Interviewer: What is the chemical problem at this site?

Designer: The target is the ribosome biogenesis factor YjgA from Methanobrevibacter, possibly one domain of it. The site mixes greasy side chains, such as Ile44, Leu89, Phe99 and Leu177, with acids such as Asp45 and Asp86 and bases such as Arg43 and Lys103. A binder has to bury the first group while answering the charges of the other two.

Interviewer: Here is the target sequence: MYYTDKINEYDDWISKSQKKRDSKKLNVFAEQIVDLRDNEFERIDFGEADFLKDELICAKKFKKNSQFEPFRRQMLHIERLLRSCDETLVSHLEEQVNFTISKKLANNTKFHRLEQLRNSLLTSDDYMQIVNKLSYSNESVDKNKLRQLIVKARDNKKTGNVNYSTELFRYLRDNILNDEAVKELLK
And here is the starting binder, a minibinder of 65 residues: GPSPEQIEEIKKAYEKAQKFFEKLFLNRVKKEGLKGPELEELRKKYFAYFLRYAFFAAEVILEDN

Predicted complex (target, then binder):
């Protein structure tokens, strides 16, 4: 609390333009890059800034190894480098990171809806009404296959075997391409 | 091959990227008053960034998890 109050006071004191807001965002942005999974990070196009990529790799290692003090100093260094970069390069990096995060969030939301759909199929007395609607709105859905998976998954509930429930989820994920139809079904 | 949903998502990403980089380009041209060779060099730079971003977005969309 005290340190946050001092930082806000300092920002207010020296903030005569919107440039200070941009500096604050660079700190958050640098942490977003560091927190990307390795495969996500490797897809980022750093353009002419390979040196920045190398510094971020160091930061990711420090954080992974719980080396708090080196990590803190490295993040300050990275923020300074970002502030000195061409604005087009920083914007390009920001848009790539924002896209990655937005895609991850959208996928998590779709994942959650598919879990809800699976639960409805496993618990509803009228599950075949749901199956019929899914088949009608999604050409890839085979009614007989879906029914078989539901019956097997319901039987597994009695025995504690979760393999068929997982198989049912995968089938829904792979064959239900229209997320809007799922939203309507779950209302 | 990519699903119809993936294809539509890629089309939307390309349209969004085109608008984004065009806006950045035009804003910078206006801010700096660029003309002639300097304007054309900036145009090439922004087009290259657009292509790089479009390729990146497609790779993210096509990744199976």
């Amino acid at each position: 609390m005290y340190y946050t109050d001092k930082i806000n006071e300092y920002d207010d004191w020296i903030s005569k333009s919107q440039k200070k807001r941009d500096s604050k965002k660079l700190n958050v942005f640098a942490e977003q890059i560091v927190d990307l999974r390795d495969n996500e990070f490797e897809r980022i196009d750093f353009g002419e800034a390979d040196f920045l990529k190398d510094e971020l790799i160091c930061a990711k290692k420090f954080k992974k190894n719980s080396q708090f003090e080196p990590f803190r100093r490295q993040m300050l260094h990275i923020e300074r480098l970002l502030r000195s970069c061409d604005e087009t390069l920083v914007s390009h990096l920001e848009e790539q990171v924002n896209f990655t995060i937005s895609k991850k969030l959208a996928n998590n939301t779709k994942f959650h809806r598919l879990e809800q759909l699976r639960n409805s199929l496993l618990t509803s007395d009228d599950y075949m009404q749901i199956v019929n609607k899914l088949s009608y709105s999604n050409e890839s859905v085979d009614k007989n296959k879906l029914r078989q998976l539901i019956v097997k998954a319901r039987d597994n509930k009695k025995t504690g075997n979760v393999n068929y429930s997982t198989e049912l989820f995968r089938y829904l994920r792979d064959n239900i391409l229209n997320d809007e139809a799922v939203k309507e079904l779950l209302k | 091959g990519p699903s119809p949903e993936q294809i539509e998502e890629i089309k939307k990403a390309y349209e969004k990227a085109q608008k984004f980089f065009e806006k950045l380009f035009l804003n910078r041209v206006k801010k700096e008053g660029l003309k002639g060779p300097e304007l054309e060099e900036l145009r090439k730079k922004y087009f290259a960034y657009f292509l790089r971003y479009a390729f990146f977005a497609a790779e993210v969309i096509l990744e199976d998890n």

Interviewer: How solid are the outcomes we are about to discuss?

Designer: Structures and outcomes alike are computed, from predicted interfaces; nothing here has been measured. Each design is compared with the best one so far, which I call the working design.

Interviewer: Begin with F21M. What's the verdict?

Designer: Phe21 sits on the binder's first helix and only grazes the target's His92. The prediction is neutral, with binding about unchanged, so the working design stays as it is. Met21 grazes His92 in the same way, while the binder's Tyr53 loses its packing on that histidine. One greasy side chain replaces another at a marginal contact, which probably explains the small effect.

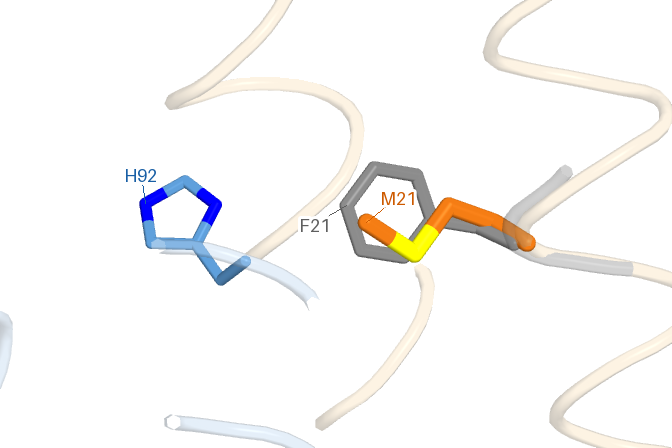
Close-up of F21M near the target's His92, with the old side chain gray, the new one orange and the target blue. These views use one predicted model apiece and draw its polar contacts as dashes; only those that persist from model to model count as bonds in the text.

Interviewer: Does F56N weaken or strengthen the binder's grip on the target?

Designer: Phe56, on the second helix, packs on the target's Arg43, Ile44, Gln96 and Phe99. The mutation is predicted to weaken the grip severely, and it is not kept. The model finds no docked arrangement it trusts, so there are no new contacts to read. The likely reason is that a small polar Asn cannot replace a large aromatic ring in a greasy pocket.

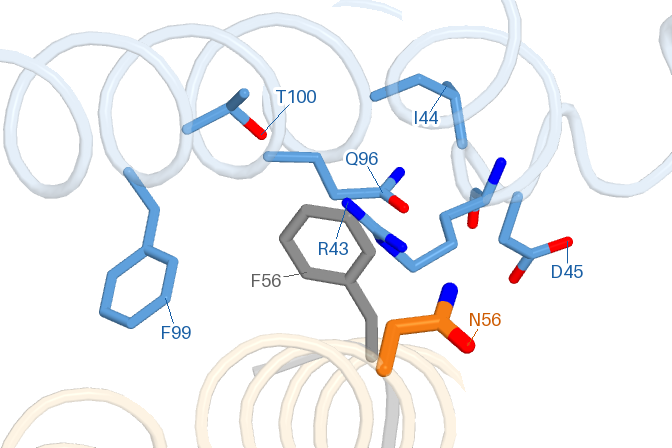
Close-up of F56N, with the target's Arg43, Ile44, Asp45, Gln96, Phe99 and Thr100.

Interviewer: The next design combines E5D, E59D and I61M. Does it raise, lower or preserve binding?

Designer: Glu5 skims the target's Lys110 and Leu177, Glu59 skims Arg43, and Ile61 packs on Phe99. Together the mutations are predicted to lower binding, so the working design stands. Yet the contacts look richer: Asp59 forms a salt bridge with Arg43, Met61 reaches Lys103 as well as Phe99, and the binder's Ala13 now packs on Phe99. Asp5 still only skims the target. The contacts don't explain the loss, and the trio can't be separated here.

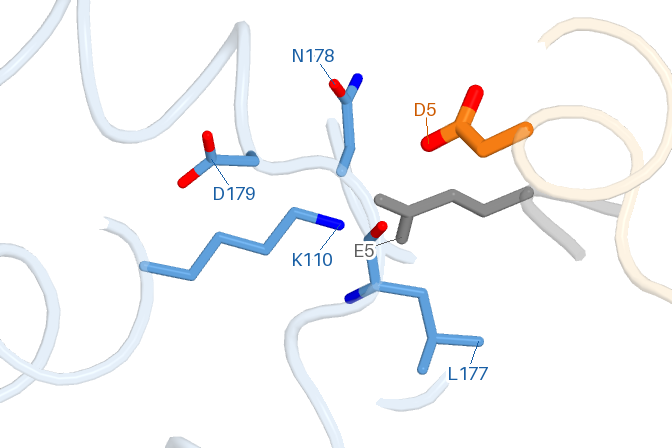
Close-up of E5D, with the target's Lys110, Leu177, Asn178 and Asp179.

Interviewer: How would N65D change the binder's engagement with the target?

Designer: Asn65 is the last residue, in a loop, with no steady contact to the target. The mutation is predicted to leave engagement essentially unchanged, and the working design is retained. Asp65 has no steady contact either, so the added charge probably has nothing nearby to act on.

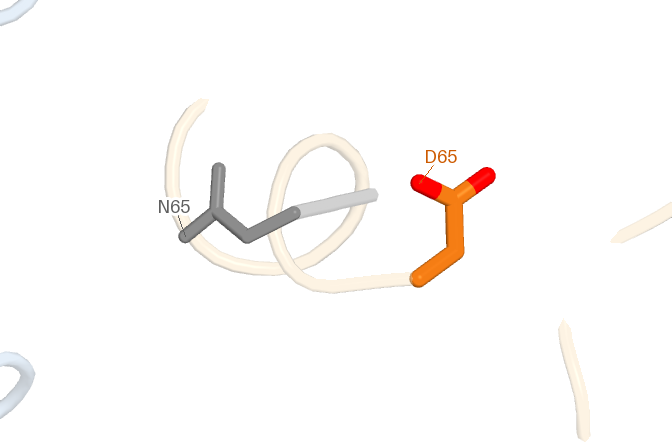
Close-up of N65D, where no target residue is close enough to be drawn.

Interviewer: Now I61M by itself. Is it expected to keep, gain or lose binding?

Designer: Ile61 packs on the target's Phe99 from the second helix. The design is likely to lose binding, and by a large margin, so it is dropped. Met61 touches both Phe99 and Lys103, and Ala13 gains packing on Phe99. Against that, the binder's Glu9 loses its salt bridge with Lys103, and Tyr53 its packing on His92. Perhaps the longer, more flexible Met disturbs its neighbors more than its extra contact repays.

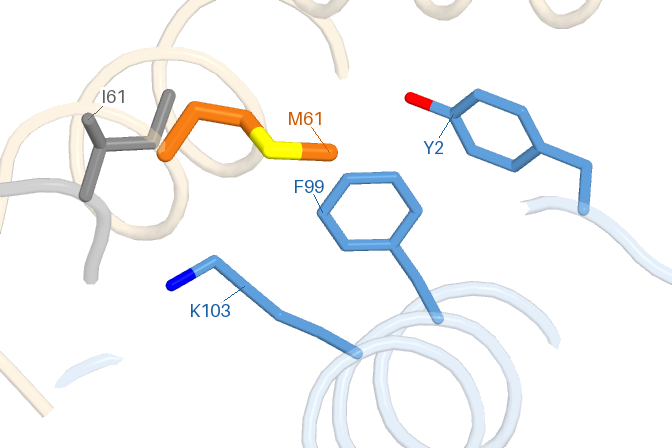
Close-up of I61M, with the target's Tyr2, Phe99 and Lys103.

Interviewer: Does the combination E5Q, A57G and V60L favor or disfavor binding?

Designer: Glu5 skims Lys110 and Leu177, Ala57 packs on Phe99, and Val60 packs on Phe99 and Lys103. The combination strongly disfavors binding in the prediction, and the working design is untouched. No trustworthy pose emerges. Gly57 is one suspect, since glycine loosens helices and gives up a methyl group, but nothing isolates it from the other two.

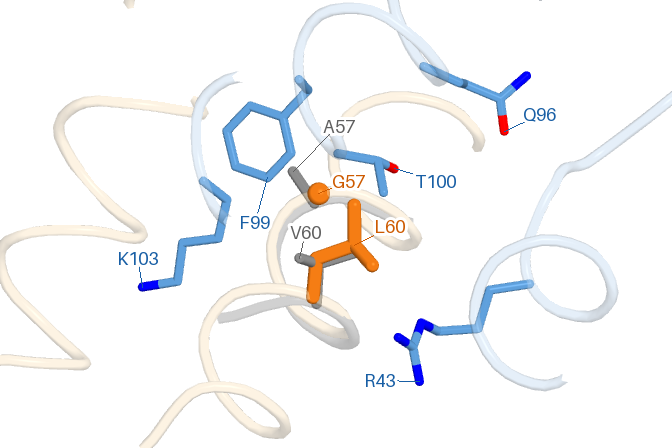
Close-up of V60L and A57G, with the target's Arg43, Gln96, Phe99, Thr100 and Lys103.

Interviewer: What's the verdict on E5K, R28E and E63N together?

Designer: Glu5 skims Lys110 and Leu177. Arg28 forms a salt bridge with the target's Asp86 and a hydrogen bond with Thr88, and Glu63 forms a salt bridge with Arg43. The verdict is unfavorable, with far weaker predicted binding, and the design is set aside. The interface can't be placed with confidence. Charge is the probable cause: Glu28 would face Asp86, acid against acid, and Asn63 can't pair with Arg43. The shares remain unknown.

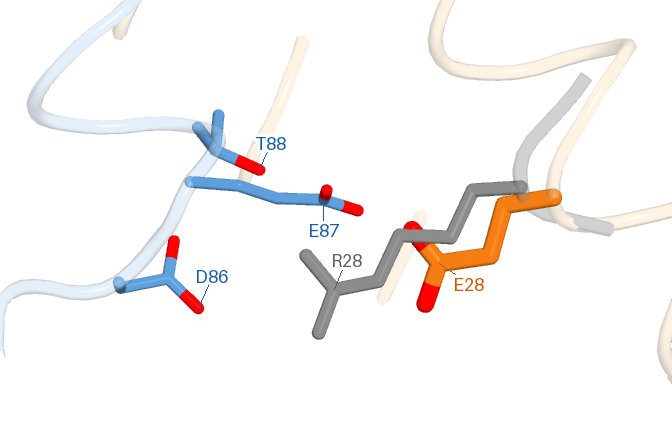
Close-up of R28E, with the target's Asp86, Glu87 and Thr88.

Interviewer: And R52N, Y53N and I61D: do they weaken or strengthen the grip?

Designer: Arg52 packs on and forms a salt bridge with Asp45, Tyr53 packs on His92, Glu95 and Gln96, and Ile61 packs on Phe99. The trio is predicted to weaken the grip drastically, so the working design carries on. Again there is no reliable pose. The mutations remove a charge partner, an aromatic ring and a greasy contact at once, which plausibly leaves too little to hold the helix, though no single one can be blamed.

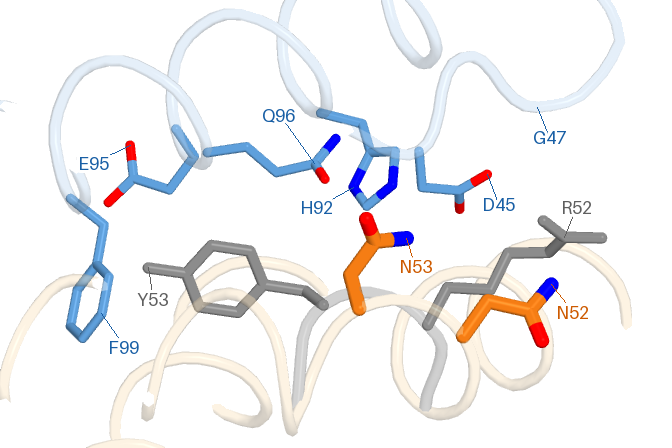
Close-up of Y53N and R52N, with the target's Asp45, Gly47, His92, Glu95, Gln96 and Phe99.

Interviewer: Back to position 21, with F21Y. Does it raise, lower or preserve binding?

Designer: Phe21 merely grazes His92. The mutation is predicted to raise binding by a large margin, and F21Y joins the working design. Tyr21 forms a hydrogen bond with His92. Elsewhere, Arg28 adds packing and a salt bridge with the target's Glu87, the binder's Glu32 comes uncomfortably near that same acid, and Tyr53 loses His92. The likely gain is a ring that keeps its bulk and adds a polar group able to bond with the histidine.

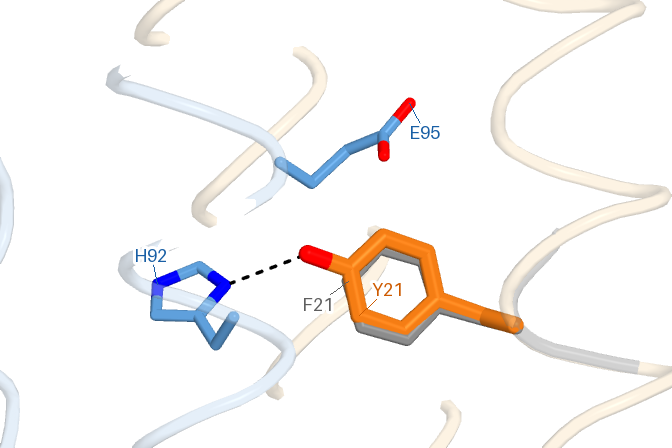
Close-up of F21Y, with the target's His92 and Glu95.

Interviewer: How would Y49L change engagement?

Designer: Tyr49 hydrogen-bonds to the target's Glu48 and packs on Thr88, Leu89 and His92. Engagement is predicted to stay about the same, so the mutation isn't adopted. Leu49 keeps only His92. The binder's Leu24 gains packing on Ser91, but Glu5 loses Leu177 and Arg28 loses Glu87. The contact list looks poorer, and it doesn't explain the tie.

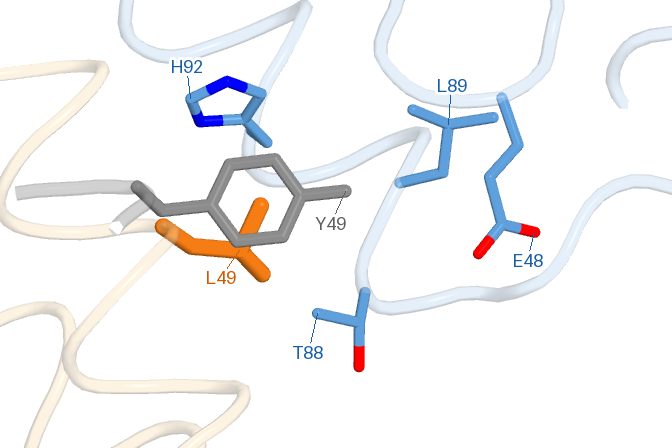
Close-up of Y49L, with the target's Glu48, Thr88, Leu89 and His92.

Interviewer: Is R28K expected to keep, gain or lose binding?

Designer: In the working design, Arg28 has salt bridges with Asp86 and Glu87, packs on Glu87 and hydrogen-bonds to Thr88. The variant is likely to keep its binding, roughly level, and Arg28 stays. Lys28 only brushes Glu87, and Glu32 is no longer crowded against that acid. The positive charge survives beside an acidic patch, which may be what matters most here.

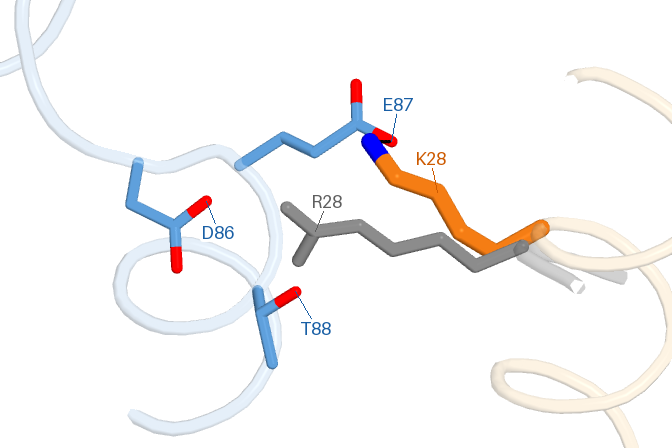
Close-up of R28K, with the target's Asp86, Glu87 and Thr88.

Interviewer: Do E5V, F56L and V60T, taken together, favor or disfavor binding?

Designer: Glu5 packs on Leu177, Phe56 on Arg43, Ile44, Gln96 and Phe99, and Val60 on Phe99 and Lys103. The trio favors binding in the prediction, a plain gain, and all three mutations enter the working design. The pose shifts. Val5 packs on Asp174, Asn175 and Leu177, and its backbone bonds to the backbone of Asp174. Leu56 keeps all but Phe99, and Thr60 adds a hydrogen bond to Arg43. Nearby, Ser3 reaches Asp174, Pro4 reaches Ser140 and Glu8 reaches Leu177, while Arg28 lets go of Glu87. A greasy Val suits Leu177 better than an acid does, but the credit can't be divided.

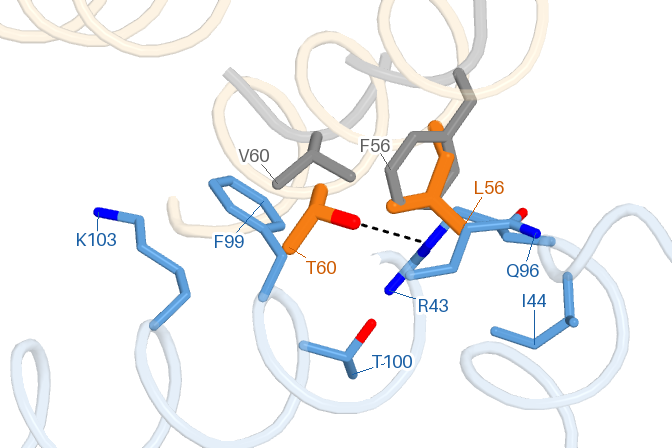
Close-up of F56L and V60T, with the target's Arg43, Ile44, Gln96, Phe99, Thr100 and Lys103.

Interviewer: What's the verdict on E59R?

Designer: Glu59 packs on the target's Arg43. The verdict is favorable: predicted binding improves plainly, and Arg59 is carried forward. It forms a salt bridge with the target's Glu42 and still packs on Arg43. The binder's Asp64 trades Lys103 for a salt bridge with Arg43 and bonds to Asn107 through its backbone, though it now lies near the acid Glu40. Glu63 loses a hydrogen bond to Asn39. The opposite charge offered to Glu42 is the likeliest benefit.

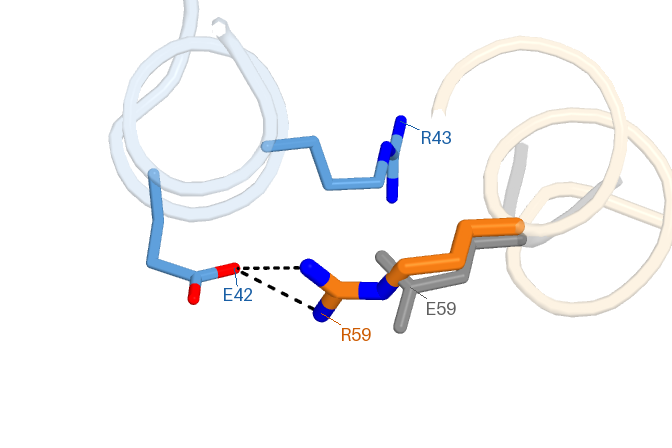
Close-up of E59R, with the target's Glu42 and Arg43.

Interviewer: Next come Y21W, Y53M and D64N in one design. Do they weaken or strengthen the grip?

Designer: Tyr21 bonds to and packs on His92. Tyr53 packs on Glu95, Gln96 and Phe99. Asp64 has the Arg43 salt bridge and the backbone bond to Asn107. The grip is predicted to weaken greatly, and the working design holds. No credible pose remains. Losing the Arg43 charge pair and the Tyr53 ring could both contribute, but the design doesn't separate them.

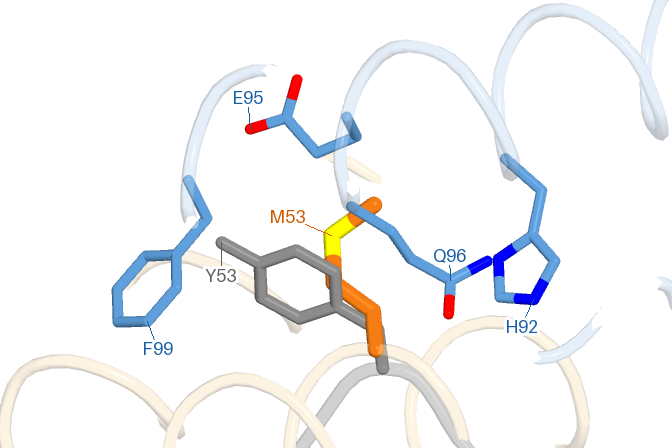
Close-up of Y53M, with the target's His92, Glu95, Gln96 and Phe99.

Interviewer: Does Y21L raise, lower or preserve binding?

Designer: Tyr21 has the hydrogen bond and the packing on His92. The mutation is predicted to lower binding, so Tyr21 remains. Leu21 makes no steady contact with the target at all. That fits the earlier result at this position: leucine has neither the ring nor the polar group.

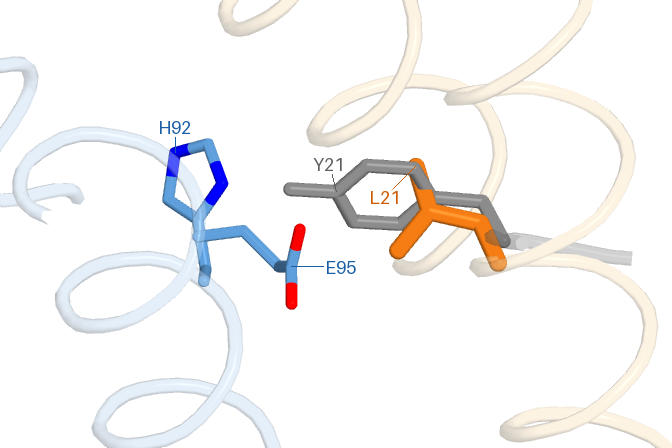
Close-up of Y21L, with the target's His92 and Glu95.

Interviewer: How would R28K, R52Y and L56V together change engagement?

Designer: Arg28 pairs with Asp86 and bonds to Thr88, Arg52 pairs with and packs on Asp45, and Leu56 packs on Arg43, Ile44 and Gln96. Engagement is predicted to weaken, and none of the three is kept. Lys28 pairs with Glu87 instead. Tyr52 still packs on Asp45 and bonds to the backbone of Arg43, but has no charge for the acid. Val56 reaches only Arg43. The shorter Val and the lost charge are both plausible causes, unresolved between them.

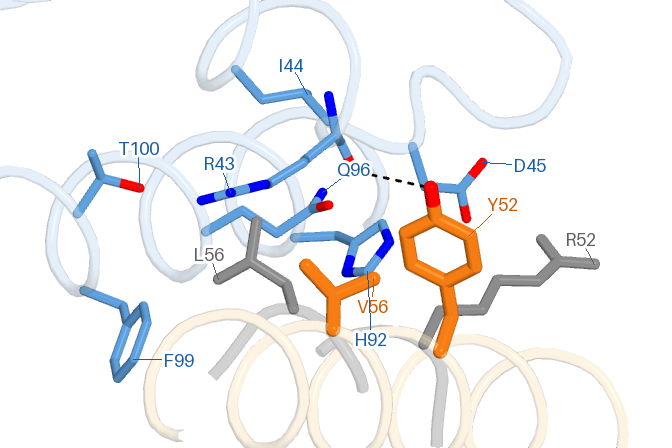
Close-up of L56V and R52Y, with the target's Arg43, Ile44, Asp45, His92, Gln96, Phe99 and Thr100.

Interviewer: Which design ends up best?

Designer: The one carrying E5V, F21Y, F56L, E59R and V60T, predicted to bind far better than the start. Its sequence: GPSPVQIEEIKKAYEKAQKFYEKLFLNRVKKEGLKGPELEELRKKYFAYFLRYAFLAARTILEDN

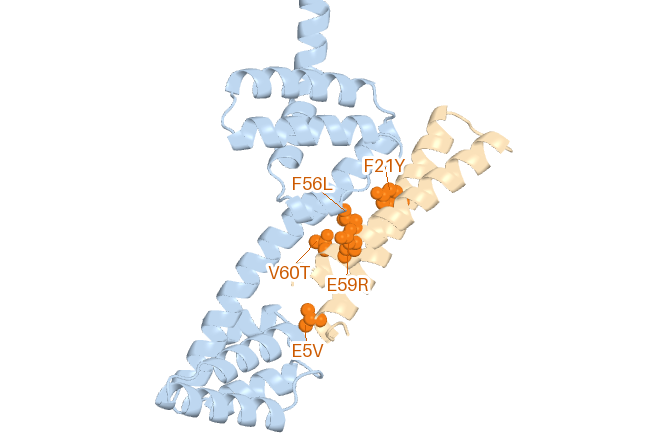
The whole complex, target pale blue and binder pale orange, with the side chains that differ from the start as orange spheres.

Interviewer: So what does this target want from a binder?

Designer: The predictions favor a greasy core on the second helix. Position 56 needs a sizeable greasy side chain, Phe or Leu, and Asn there is ruinous. Position 61 prefers Ile to Met. Ala57 and Tyr53 also pack in this region, but their replacements were only tried in combinations.

Interviewer: And around that core?

Designer: Tyr suits position 21, where it meets His92; Phe and Met do less, and Leu falls short of Tyr. Charges should oppose the target's: Arg59 toward Glu42, Arg52 and Lys45 toward Asp45 and Asp86, Glu9 toward Lys103, Glu63 and Asp64 toward Arg43. Position 28 accepts Arg or Lys, while Glu there appears only in a failed combination. Val5 and Thr60 look useful, but they arrived together with Leu56, so their separate worth is open.

Interviewer: What should a designer avoid?

Designer: Polar or flexible replacements in the greasy core, and acids facing Asp86. Contact counting also misleads: I61M gains a contact and is still predicted to do much worse, while Y49L loses several and holds level.